Edits to a helical minibinder against MSP1 EGF domain 1

The surface covered by the binder on MSP1 EGF domain 1, from Hyphomicrobiales, was made of short strands and loops, with aromatic and aliphatic side chains set among charged ones. The binder was a 63-residue design with two helices joined by a loop. All structures and binding effects described here were computed, and none of the designs was made or measured in a laboratory.

Target sequence: MRRQVHKVLHLTLSVLMFTSALGCGAFAQSAKPRPANSELSRYGSDWECKRGFRRQDDSCLEVKAPDHAFLAYSTYGRGWECRYGYAEKGGQCIAVQLPANSYLDPNSEDSWRCLAGYRQSRVGCDLIQVPENAFLSENAGAKGWECERGFRATQFACVKLVLPDHAYLTTDGDEWKCDRGFEMKNRVACIAVQVPVHAVFIGETYGRQWRCNRGFELKGDGCAPIQLPTNAHLDSSGNAWECDRPYQSVGSGCVME

Starting binder sequence: MTLEQAFKQFVFYVKHGQAFFKFYEEKKKNGGDPELIEFYYKLYMINMKIALKYLEKYMELDS

Predicted structure:
């Protein structure tokens, strides 16, 4: 209350002082008396039109806004803008057809966007039908939703994954894989890896989870003893042989040639 | 719902809310339509309310 009284008192004193002191004077072209419906500029001796008036030459004219308009912030021009949902046509504000669940793009007068949870169609914004055990996602493409962890997406639903014993959900949660030491059988079970005789488990997650012991070579689904020919030795892997220098491999043996 | 999925939903609605708050600020600064200014602020609040719901879910799952 006291701050408003002080502001009003200062304004009235300033107006009285300026109206009596602002003649006229030496700059008649640039210092004309201020027009009706104006007020002194905050930062100078110039003037600007009061709220509800627009500048035209050296006058402040009343803004005559049409229906569905509001007073513009700027006092230049016609002094009004159309309200949200209306577009200017012929000096009038005409209703813009907006689909339900949309809003006007603030950077365009006639473009619209869908609200969150709605997907654009040719004629408007369709509610994204989020099935049970799903959630909205911008990265879900045309569906607009993704399944929760532990569910696999179909066209219209999220189907719960049933994990067999010795399986785990992948990082994305929409598929399962067998634990280390187990392998998939018939796409529905995880069975223990059968390590053949003369092999050891190596625990790789890709390919074969066992390797033949040194001195044994892969043969079919198992490990067979390496039959070293004369003048040969096991290679660095221990799972194949190579000839002693200077012998060369010919068939299944090592010869000088 | 997983921790990651709850967080993704939180981010989804925060992004939408922040966009509307930015529109609100721009229109408020430039003296735009008062009804539009209020409309953007309402949309900001709605999206942030939903985002907080998913943040609460995230905290529940993290405990």
């Amino acid at each position: 209350m006291r701050r408003q009284v002080h502001k009003v008192l200062h304004l009235t004193l300033s107006v009285l002082m300026f109206t009596s002191a602002l003649g006229c004077g030496a700059f008649a072209q640039s210092a004309k008396p201020r027009p009706a419906n104006s007020e002194l500029s905050r930062y100078g001796s110039d003037w600007e039109c009061k709220r509800g008036f627009r500048r035209q030459d050296d006058s402040c004219l009343e803004v005559k806004a049409p229906d569905h308009a509001f007073l513009a912030y700027s006092t230049y021009g016609r002094g009004w803008e159309c309200r949200y949902g209306y577009a200017e046509k012929g000096g009038q504000c005409i209703a813009v057809q907006l689909p339900a669940n949309s809003y006007l793009d603030p950077n365009s007068e006639d473009s619209w966007r869908c609200l969150a949870g709605y997907r654009q169609s040719r004629v408007g914004c369709d509610l994204i039908q989020v099935p049970e055990n799903a959630f909205l996602s911008e990265n879900a493409g045309a569906k607009g939703w993704e399944c929760e962890r532990g569910f696999r997406a179909t066209q219209f639903a999220c189907v719960k994954l049933v994990l067999p014993d010795h399986a785990y959900l992948t990082t994305d949660g929409d598929e399962w894989k067998c634990d280390r030491g187990f392998e998939m059988k018939n796409r529905v079970a995880c069975i223990a890896v059968q390590v053949p005789v003369h092999a050891v488990f190596i625990g790789e997650t890709y390919g074969r989870q066992w390797r033949c012991n040194r001195g044994f070579e892969l043969k079919g689904d198992g490990c067979a003893p390496i039959q070293l020919p004369t003048n040969a030795h096991l290679d660095s892997s221990g799972n194949a042989w190579e000839c002693d220098r200077p012998y060369q491999s010919v068939g299944s043996g090592c010869v000088m040639e | 719902m997983t921790l990651e999925q709850a967080f993704k939903q939180f981010v989804f609605y925060v992004k939408h809310g922040q966009a509307f708050f930015k529109f609100y600020e721009e229109k408020k600064k430039n003296g735009g339509d008062p009804e539009l200014i209020e409309f953007y602020y309402k949309l900001y609040m709605i999206n942030m309310k939903i985002a907080l719901k998913y943040l609460e879910k995230y905290m529940e799952l993290d405990s």

In the starting model, the binder's first helix ran from target Glu148, past the strand carrying Phe135 and Leu136, to Tyr103 and Pro106. The connecting loop met target Phe70 and Arg83, and the second helix lay against target Tyr84, Tyr103 and Pro106. Each round edited the best design so far and was compared with it. Every edited residue belonged to the binder.

Round 1 combined Thr2→Ser/Gln9→Arg/Phe39→Tyr and left the ranking essentially unchanged. Position 2 had no steady contact in either form. Arg9 gave up the glutamine's packing on target Phe135 and Leu136, and hydrogen-bonded to the backbone of Ala134 in place of Leu136. Tyr39 kept the packing on target Tyr84 and Tyr103 and added a hydrogen bond to the Ser102 backbone. These changes may have offset one another, and the edits were not kept.

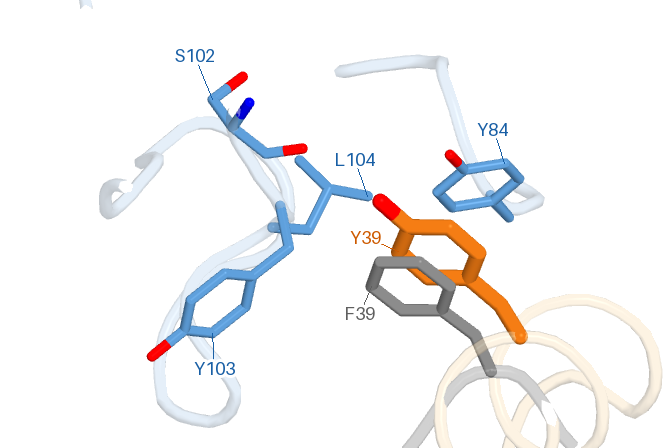
Phe39→Tyr beside target Tyr84, Ser102, Tyr103 and Leu104, with the old side chain in gray, the new one in orange and target residues in blue. These views use one predicted model apiece and draw its polar contacts as dashes; some don't hold up in repeat predictions, and the text doesn't count them.

Round 2, Phe12→His, gave a predicted loss. Phe12, in the first helix, had rested on target Leu136, Ser137 and Glu138, whereas the histidine variant could not be placed reliably on the target. A smaller, more polar ring probably covered this stretch less well.

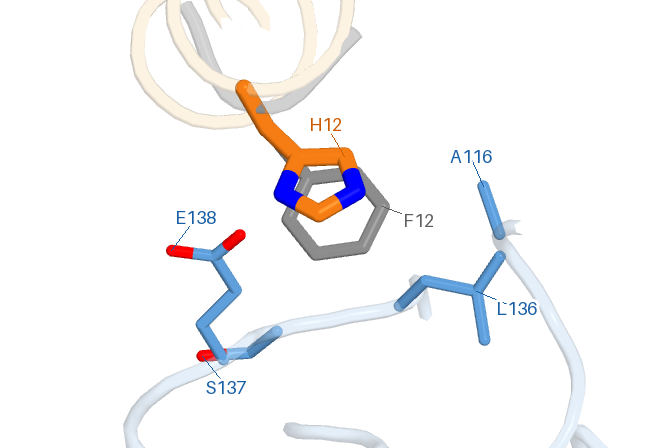
Phe12→His, laid onto the earlier pose, with target Ala116, Leu136, Ser137 and Glu138.

In round 3, Phe12→Thr/Phe20→Leu/Asp33→Asn ranked lower. The edits removed the ring at position 12, the ring lying on target Tyr103, and the loop charge that formed a salt bridge with target Arg83. No dependable binding arrangement emerged, and the contribution of each edit could not be separated.

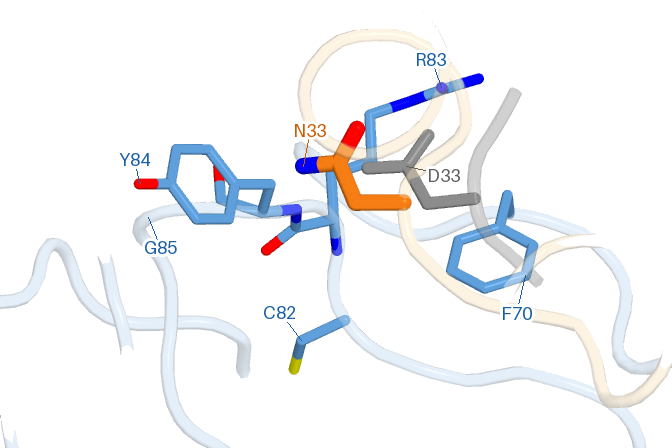
Asp33→Asn, laid onto the earlier pose, near target Phe70, Arg83 and Tyr84.

Phe12→Ile, in round 4, was predicted to destabilize the complex, and the binder's position was again uncertain. Isoleucine is hydrophobic but branched and shorter, which suggested that nonpolar character alone could not replace a flat ring across target Leu136 to Glu138.

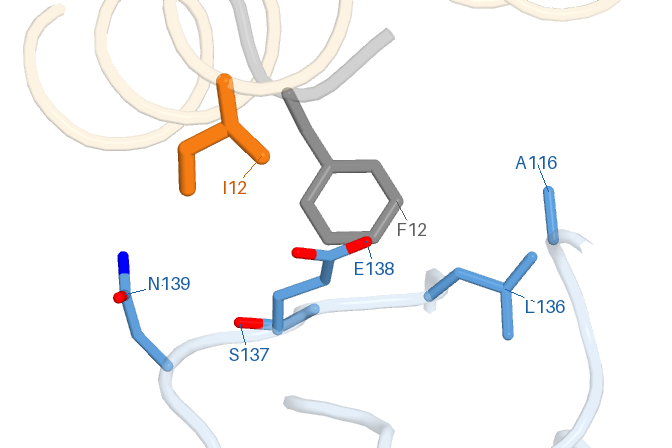
Phe12→Ile with target Ala116 and Leu136 through Asn139.

Round 5 introduced Phe20→Trp, with no clear predicted effect. The larger ring packed on target Tyr103 as the phenylalanine had, while the binder shifted and its Glu35 came against target Arg83. The site appeared to accept extra bulk without rewarding it, and Phe20 stayed.

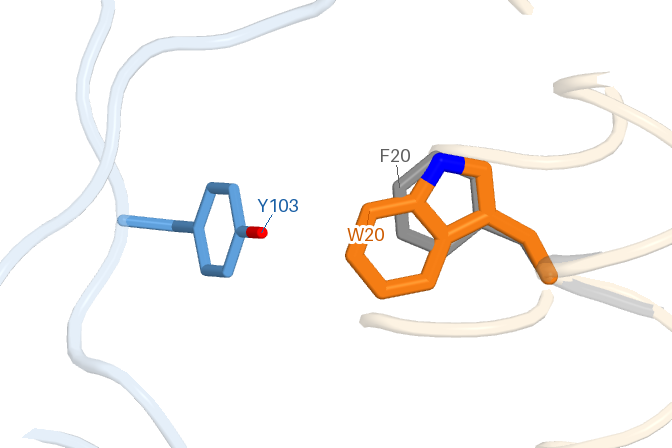
Phe20→Trp beside target Tyr103, with the old binder laid onto the new pose.

Round 6, Gln5→Glu/Gln9→Glu/Asn47→Ala, produced a predicted loss. Gln5 had lain against target Glu148, Gln9 had engaged Phe135 and Leu136, and Asn47 had only grazed Ala116. The variant's placement was unreliable. Added negative charge near target Glu148 was a plausible cause, although no edit was tried alone.

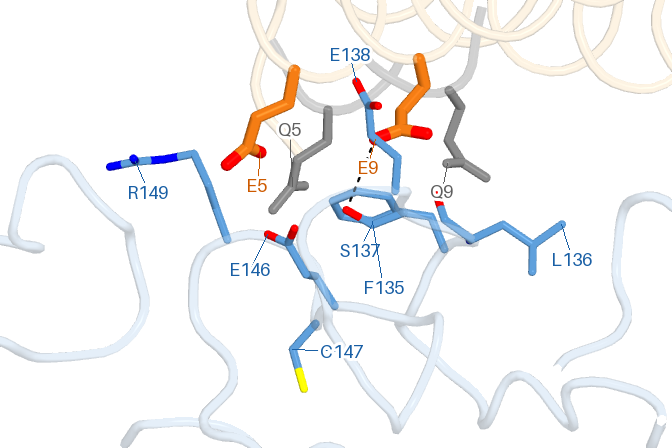
Gln9→Glu and Gln5→Glu near target Phe135, Leu136, Glu138, Glu146 and Arg149.

With Phe12→Asn, round 7 ranked lower. The model gave no trustworthy pose, and a small polar amide presumably offered little of the surface that the phenyl ring had laid over target Leu136, Ser137 and Glu138. The starting sequence remained the best design so far.

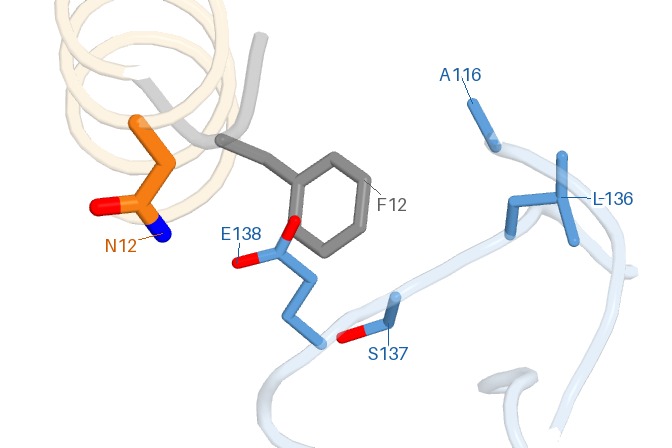
Phe12→Asn with target Ala116, Leu136, Ser137 and Glu138.

Round 8, Ala19→Lys, gave a large predicted gain. Ala19, in the first helix, had made no steady contact, but the long lysine reached target Tyr103 and hydrogen-bonded to it. The pose also shifted, bringing binder His16 against target Glu138 and binder Lys27 against target Pro106. The benefit therefore probably involved a better seating of the helix as well as the new bond. This variant became the best design so far.

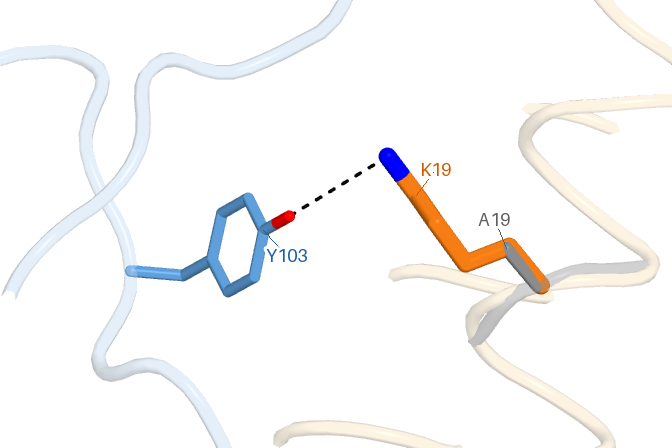
Ala19→Lys beside target Tyr103, with the old binder laid onto the new pose.

Phe10→Leu, in round 9, ranked about level and was not retained. Neither side chain at this first-helix position touched the target consistently, which fitted the lack of effect.

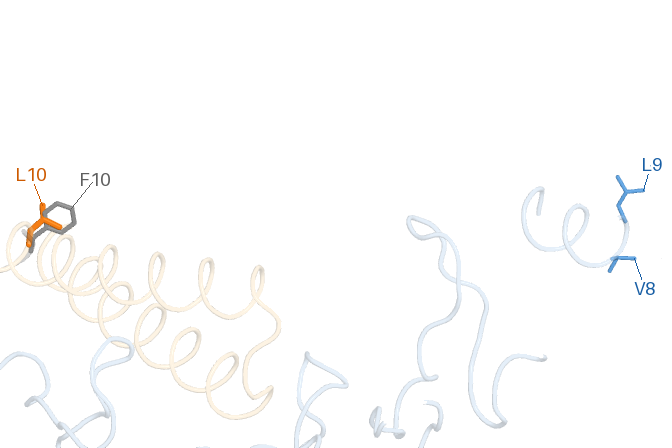
Phe10→Leu shown with the target's Val8 and Leu9.

Round 10 tried Phe23→Leu, which was predicted to destabilize the complex. Phe23 had packed on target Pro106, a contact that leucine did not maintain. Binder Lys27 also left Pro106, and binder Tyr40 lost its hydrogen bond to the target's Leu104 backbone. Aromatic faces pack well on proline rings, and this pairing seemed to support the contacts around it.

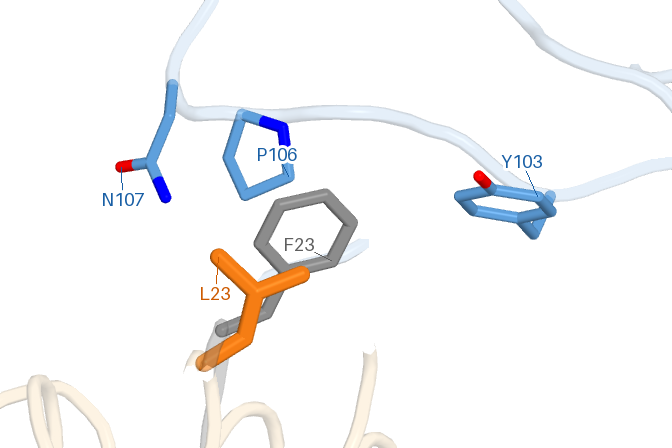
Phe23→Leu near target Tyr103, Pro106 and Asn107.

In round 11, Gln9→Arg/Gly31→Asp/Glu35→Ala caused a large predicted loss. Beforehand, Gln9 had held the target's Phe135–Leu136 strand, loop residue Gly31 had brushed target Phe70 and Tyr73, and Glu35 had formed a salt bridge with target Arg83. The variant could not be positioned with confidence. Because Arg9 had been tolerated in round 1, the lost salt bridge or the replacement of a flexible glycine seemed likelier causes, though that earlier round had a different background.

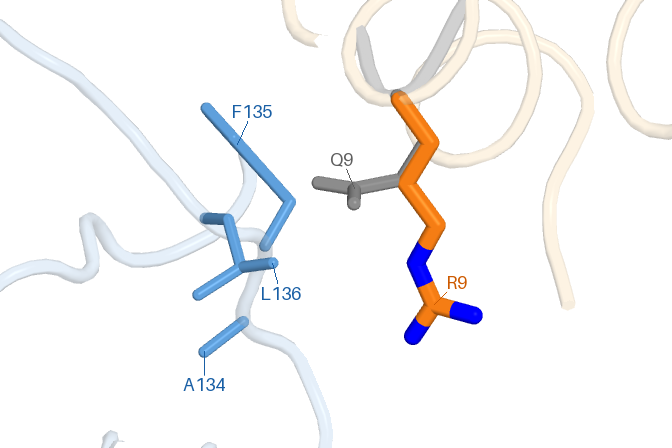
Gln9→Arg, laid onto the earlier pose, with target Ala134, Phe135 and Leu136.

Round 12, Gln5→Lys/Lys22→Asp/Phe39→Gln, ranked far lower. Gln5 had hydrogen-bonded to target Glu148 and the Ala134 backbone, while Lys5 only skimmed that area. Position 22 stayed out of contact, and Gln39 lost the ring's packing on target Tyr84 and Tyr103. The binder shifted, its Tyr13 leaving target Leu136 and its Asp33 losing a hydrogen bond to the target's Tyr84 backbone. Removing the aromatic ring may have contributed, but the edits were not separated.

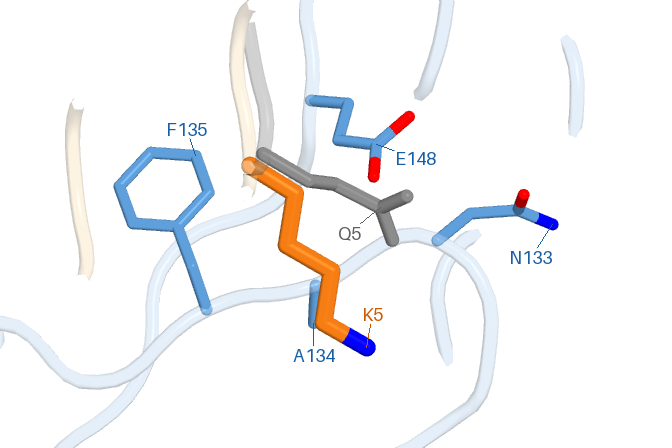
Gln5→Lys near target Asn133, Ala134, Phe135 and Glu148.

Round 13 brought a predicted gain from Leu36→Met. Both residues, in the second helix, packed on target Tyr84, so the contacts did not explain the difference. The flexible, unbranched methionine may simply have fitted the ring more closely. Met36 joined Lys19 in the best design so far.

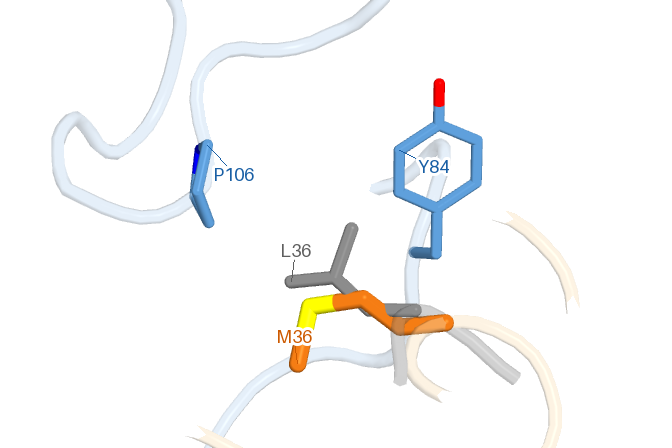
Leu36→Met with target Tyr84 and Pro106.

Lys19→His, in round 14, was predicted to destabilize the complex severely. Histidine scarcely reached target Tyr103, to which the lysine had hydrogen-bonded. Binder Gln5 also lost its hydrogen bond to target Glu148, and binder Lys27 lost its hold on target Pro106. Together with the alanine comparison, this suggested that position 19 needed lysine's length, its positive charge or both.

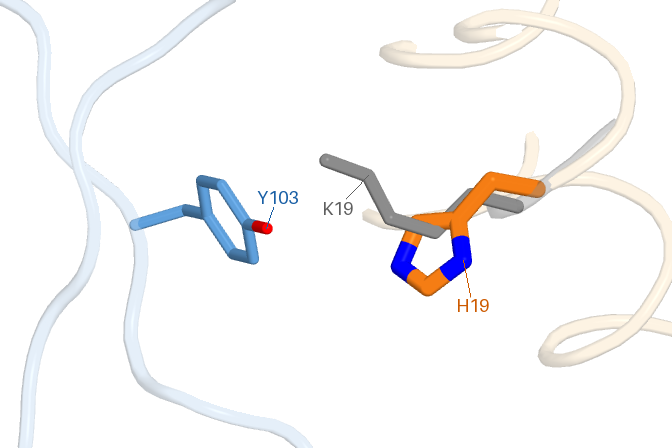
Lys19→His beside target Tyr103.

Round 15 combined Gln9→Tyr/Asn30→Phe/Gly31→Met, and the ranking hardly moved. Tyr9 preserved the packing on target Phe135 and Leu136 but not the backbone hydrogen bond. Phe30 lost the asparagine's faint contact with target Tyr73, while Met31 packed on that residue, and binder Tyr13 left target Leu136. The added hydrophobic bulk brought no net predicted benefit and was not kept.

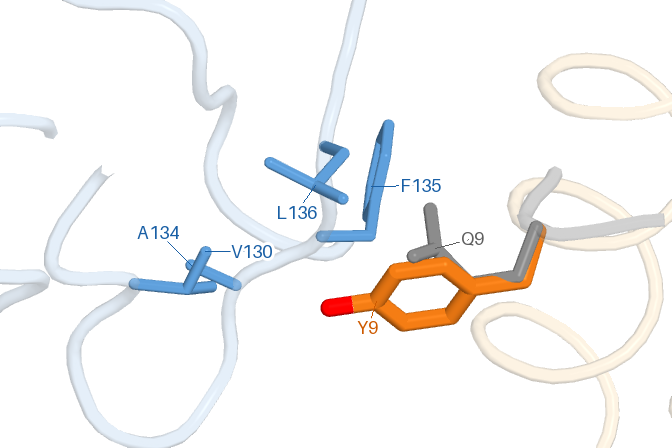
Gln9→Tyr with target Val130, Ala134, Phe135 and Leu136.

Round 16, Phe12→Leu, ranked far lower. In the best design so far, Phe12 had touched target Ala116 as well as Leu136, Ser137 and Glu138, and with leucine the binding arrangement became uncertain. As with the earlier replacements, the likely shortfall was the absence of a broad, nonpolar ring.

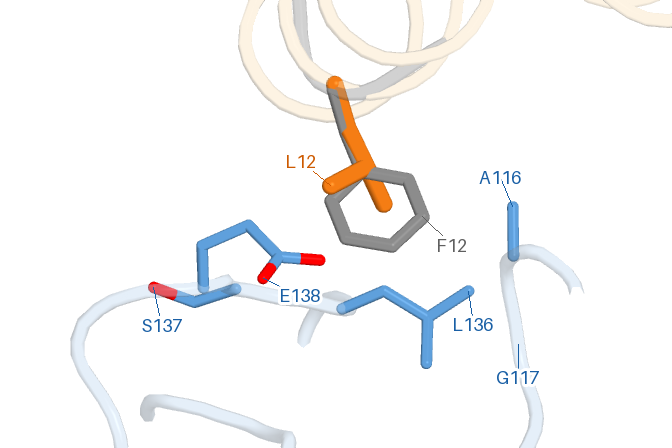
Phe12→Leu, laid onto the earlier pose, with target Ala116, Gly117, Leu136, Ser137 and Glu138.

Thr2→Ile/Glu4→Ile/Lys8→Val gave a predicted loss in round 17. Thr2 had hydrogen-bonded to target Glu148, which Ile2 only grazed. Glu4, despite its like charge, had packed on target Glu148 and Arg149 and bonded to the Arg149 backbone, whereas Ile4 made no steady contact. Val8 packed on target Phe135 as the lysine had. Binder Gln5 gained packing there but lost its bond to Glu148. Taken together, the nonpolar side chains seemed poorly matched to this charged target loop.

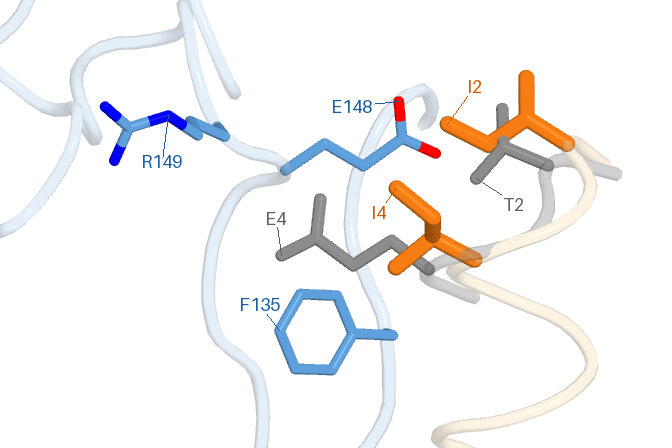
Glu4→Ile and Thr2→Ile near target Phe135, Glu148 and Arg149.

In round 18, Gln5→Lys/His16→Tyr/Tyr40→Phe was predicted to stabilize the complex, and all three edits were kept. Lys5 left target Glu148 but packed on Ala134 and retained the hydrogen bond to its backbone, so lysine here did not always accompany a loss like that of round 12. Tyr16 traded the histidine's hydrogen bond to target Glu138 for one to the Cys114 backbone, and added Leu115 to the packing on Ala116 and Glu138. Phe40, lacking a hydroxyl, gave up the bond to the target's Leu104 backbone but packed on Tyr84 and Tyr103 as well as Pro106.

Elsewhere, binder Phe23 reached target Tyr103, binder Lys27 hydrogen-bonded to target Asn107, and binder Met36 reached target Pro106. Binder Phe12 lost contact with target Ala116, and binder Lys19 no longer bonded to Tyr103, although it formed a salt bridge with target Glu138 in this model. Broader packing may have outweighed the lost bonds, but no single edit could be credited.

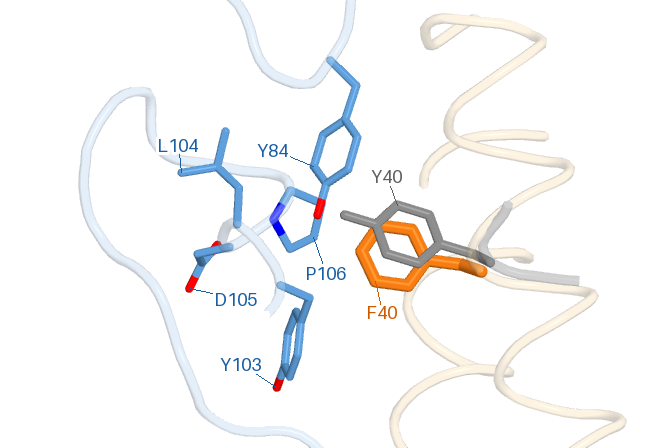
Tyr40→Phe among target Tyr84, Tyr103, Leu104, Asp105 and Pro106.

The round 18 design was the best overall. It carried Gln5→Lys/His16→Tyr/Ala19→Lys/Leu36→Met/Tyr40→Phe, ranked far higher than the start, and had a confidently predicted interface.

Final binder sequence: MTLEKAFKQFVFYVKYGQKFFKFYEEKKKNGGDPEMIEFFYKLYMINMKIALKYLEKYMELDS

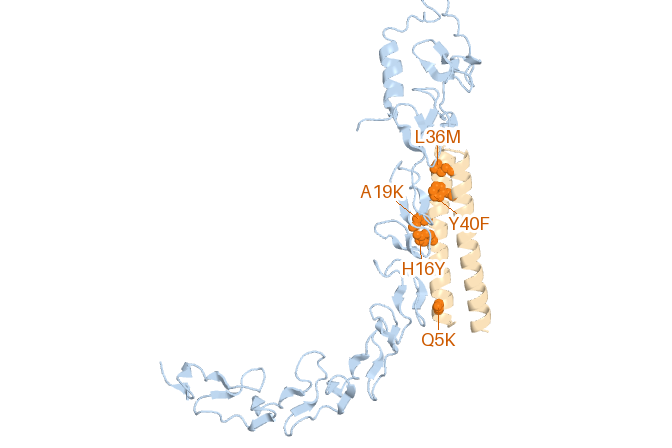
The final complex, with the target in pale blue, the binder in pale orange and the side chains that differ from the start as orange spheres.

Overall, the predictions favored a binder with phenylalanine at position 12 over target Leu136 to Glu138, phenylalanine at 23 on target Pro106, and a long, positively charged lysine at 19 within reach of target Tyr103 or Glu138. Against the target patch of Tyr84, Tyr103 and Pro106, they favored methionine over leucine at binder position 36 and were consistent with aromatic rings at 20, 39 and 40. Lys5, Tyr16 and Phe40 were supported only as a set. Evidence from combined edits also pointed toward keeping polar residues at the binder's N-terminus near target Glu148 and Arg149, and acidic residues at 33 and 35 near target Arg83.

The predictions argued against smaller replacements for binder Phe12 or Phe23 and against short side chains at 19, and less directly against added negative charge at 5 and 9 or a polar residue at 39. Extra bulk at 20, or at 9, 30 and 31 together, offered no predicted advantage.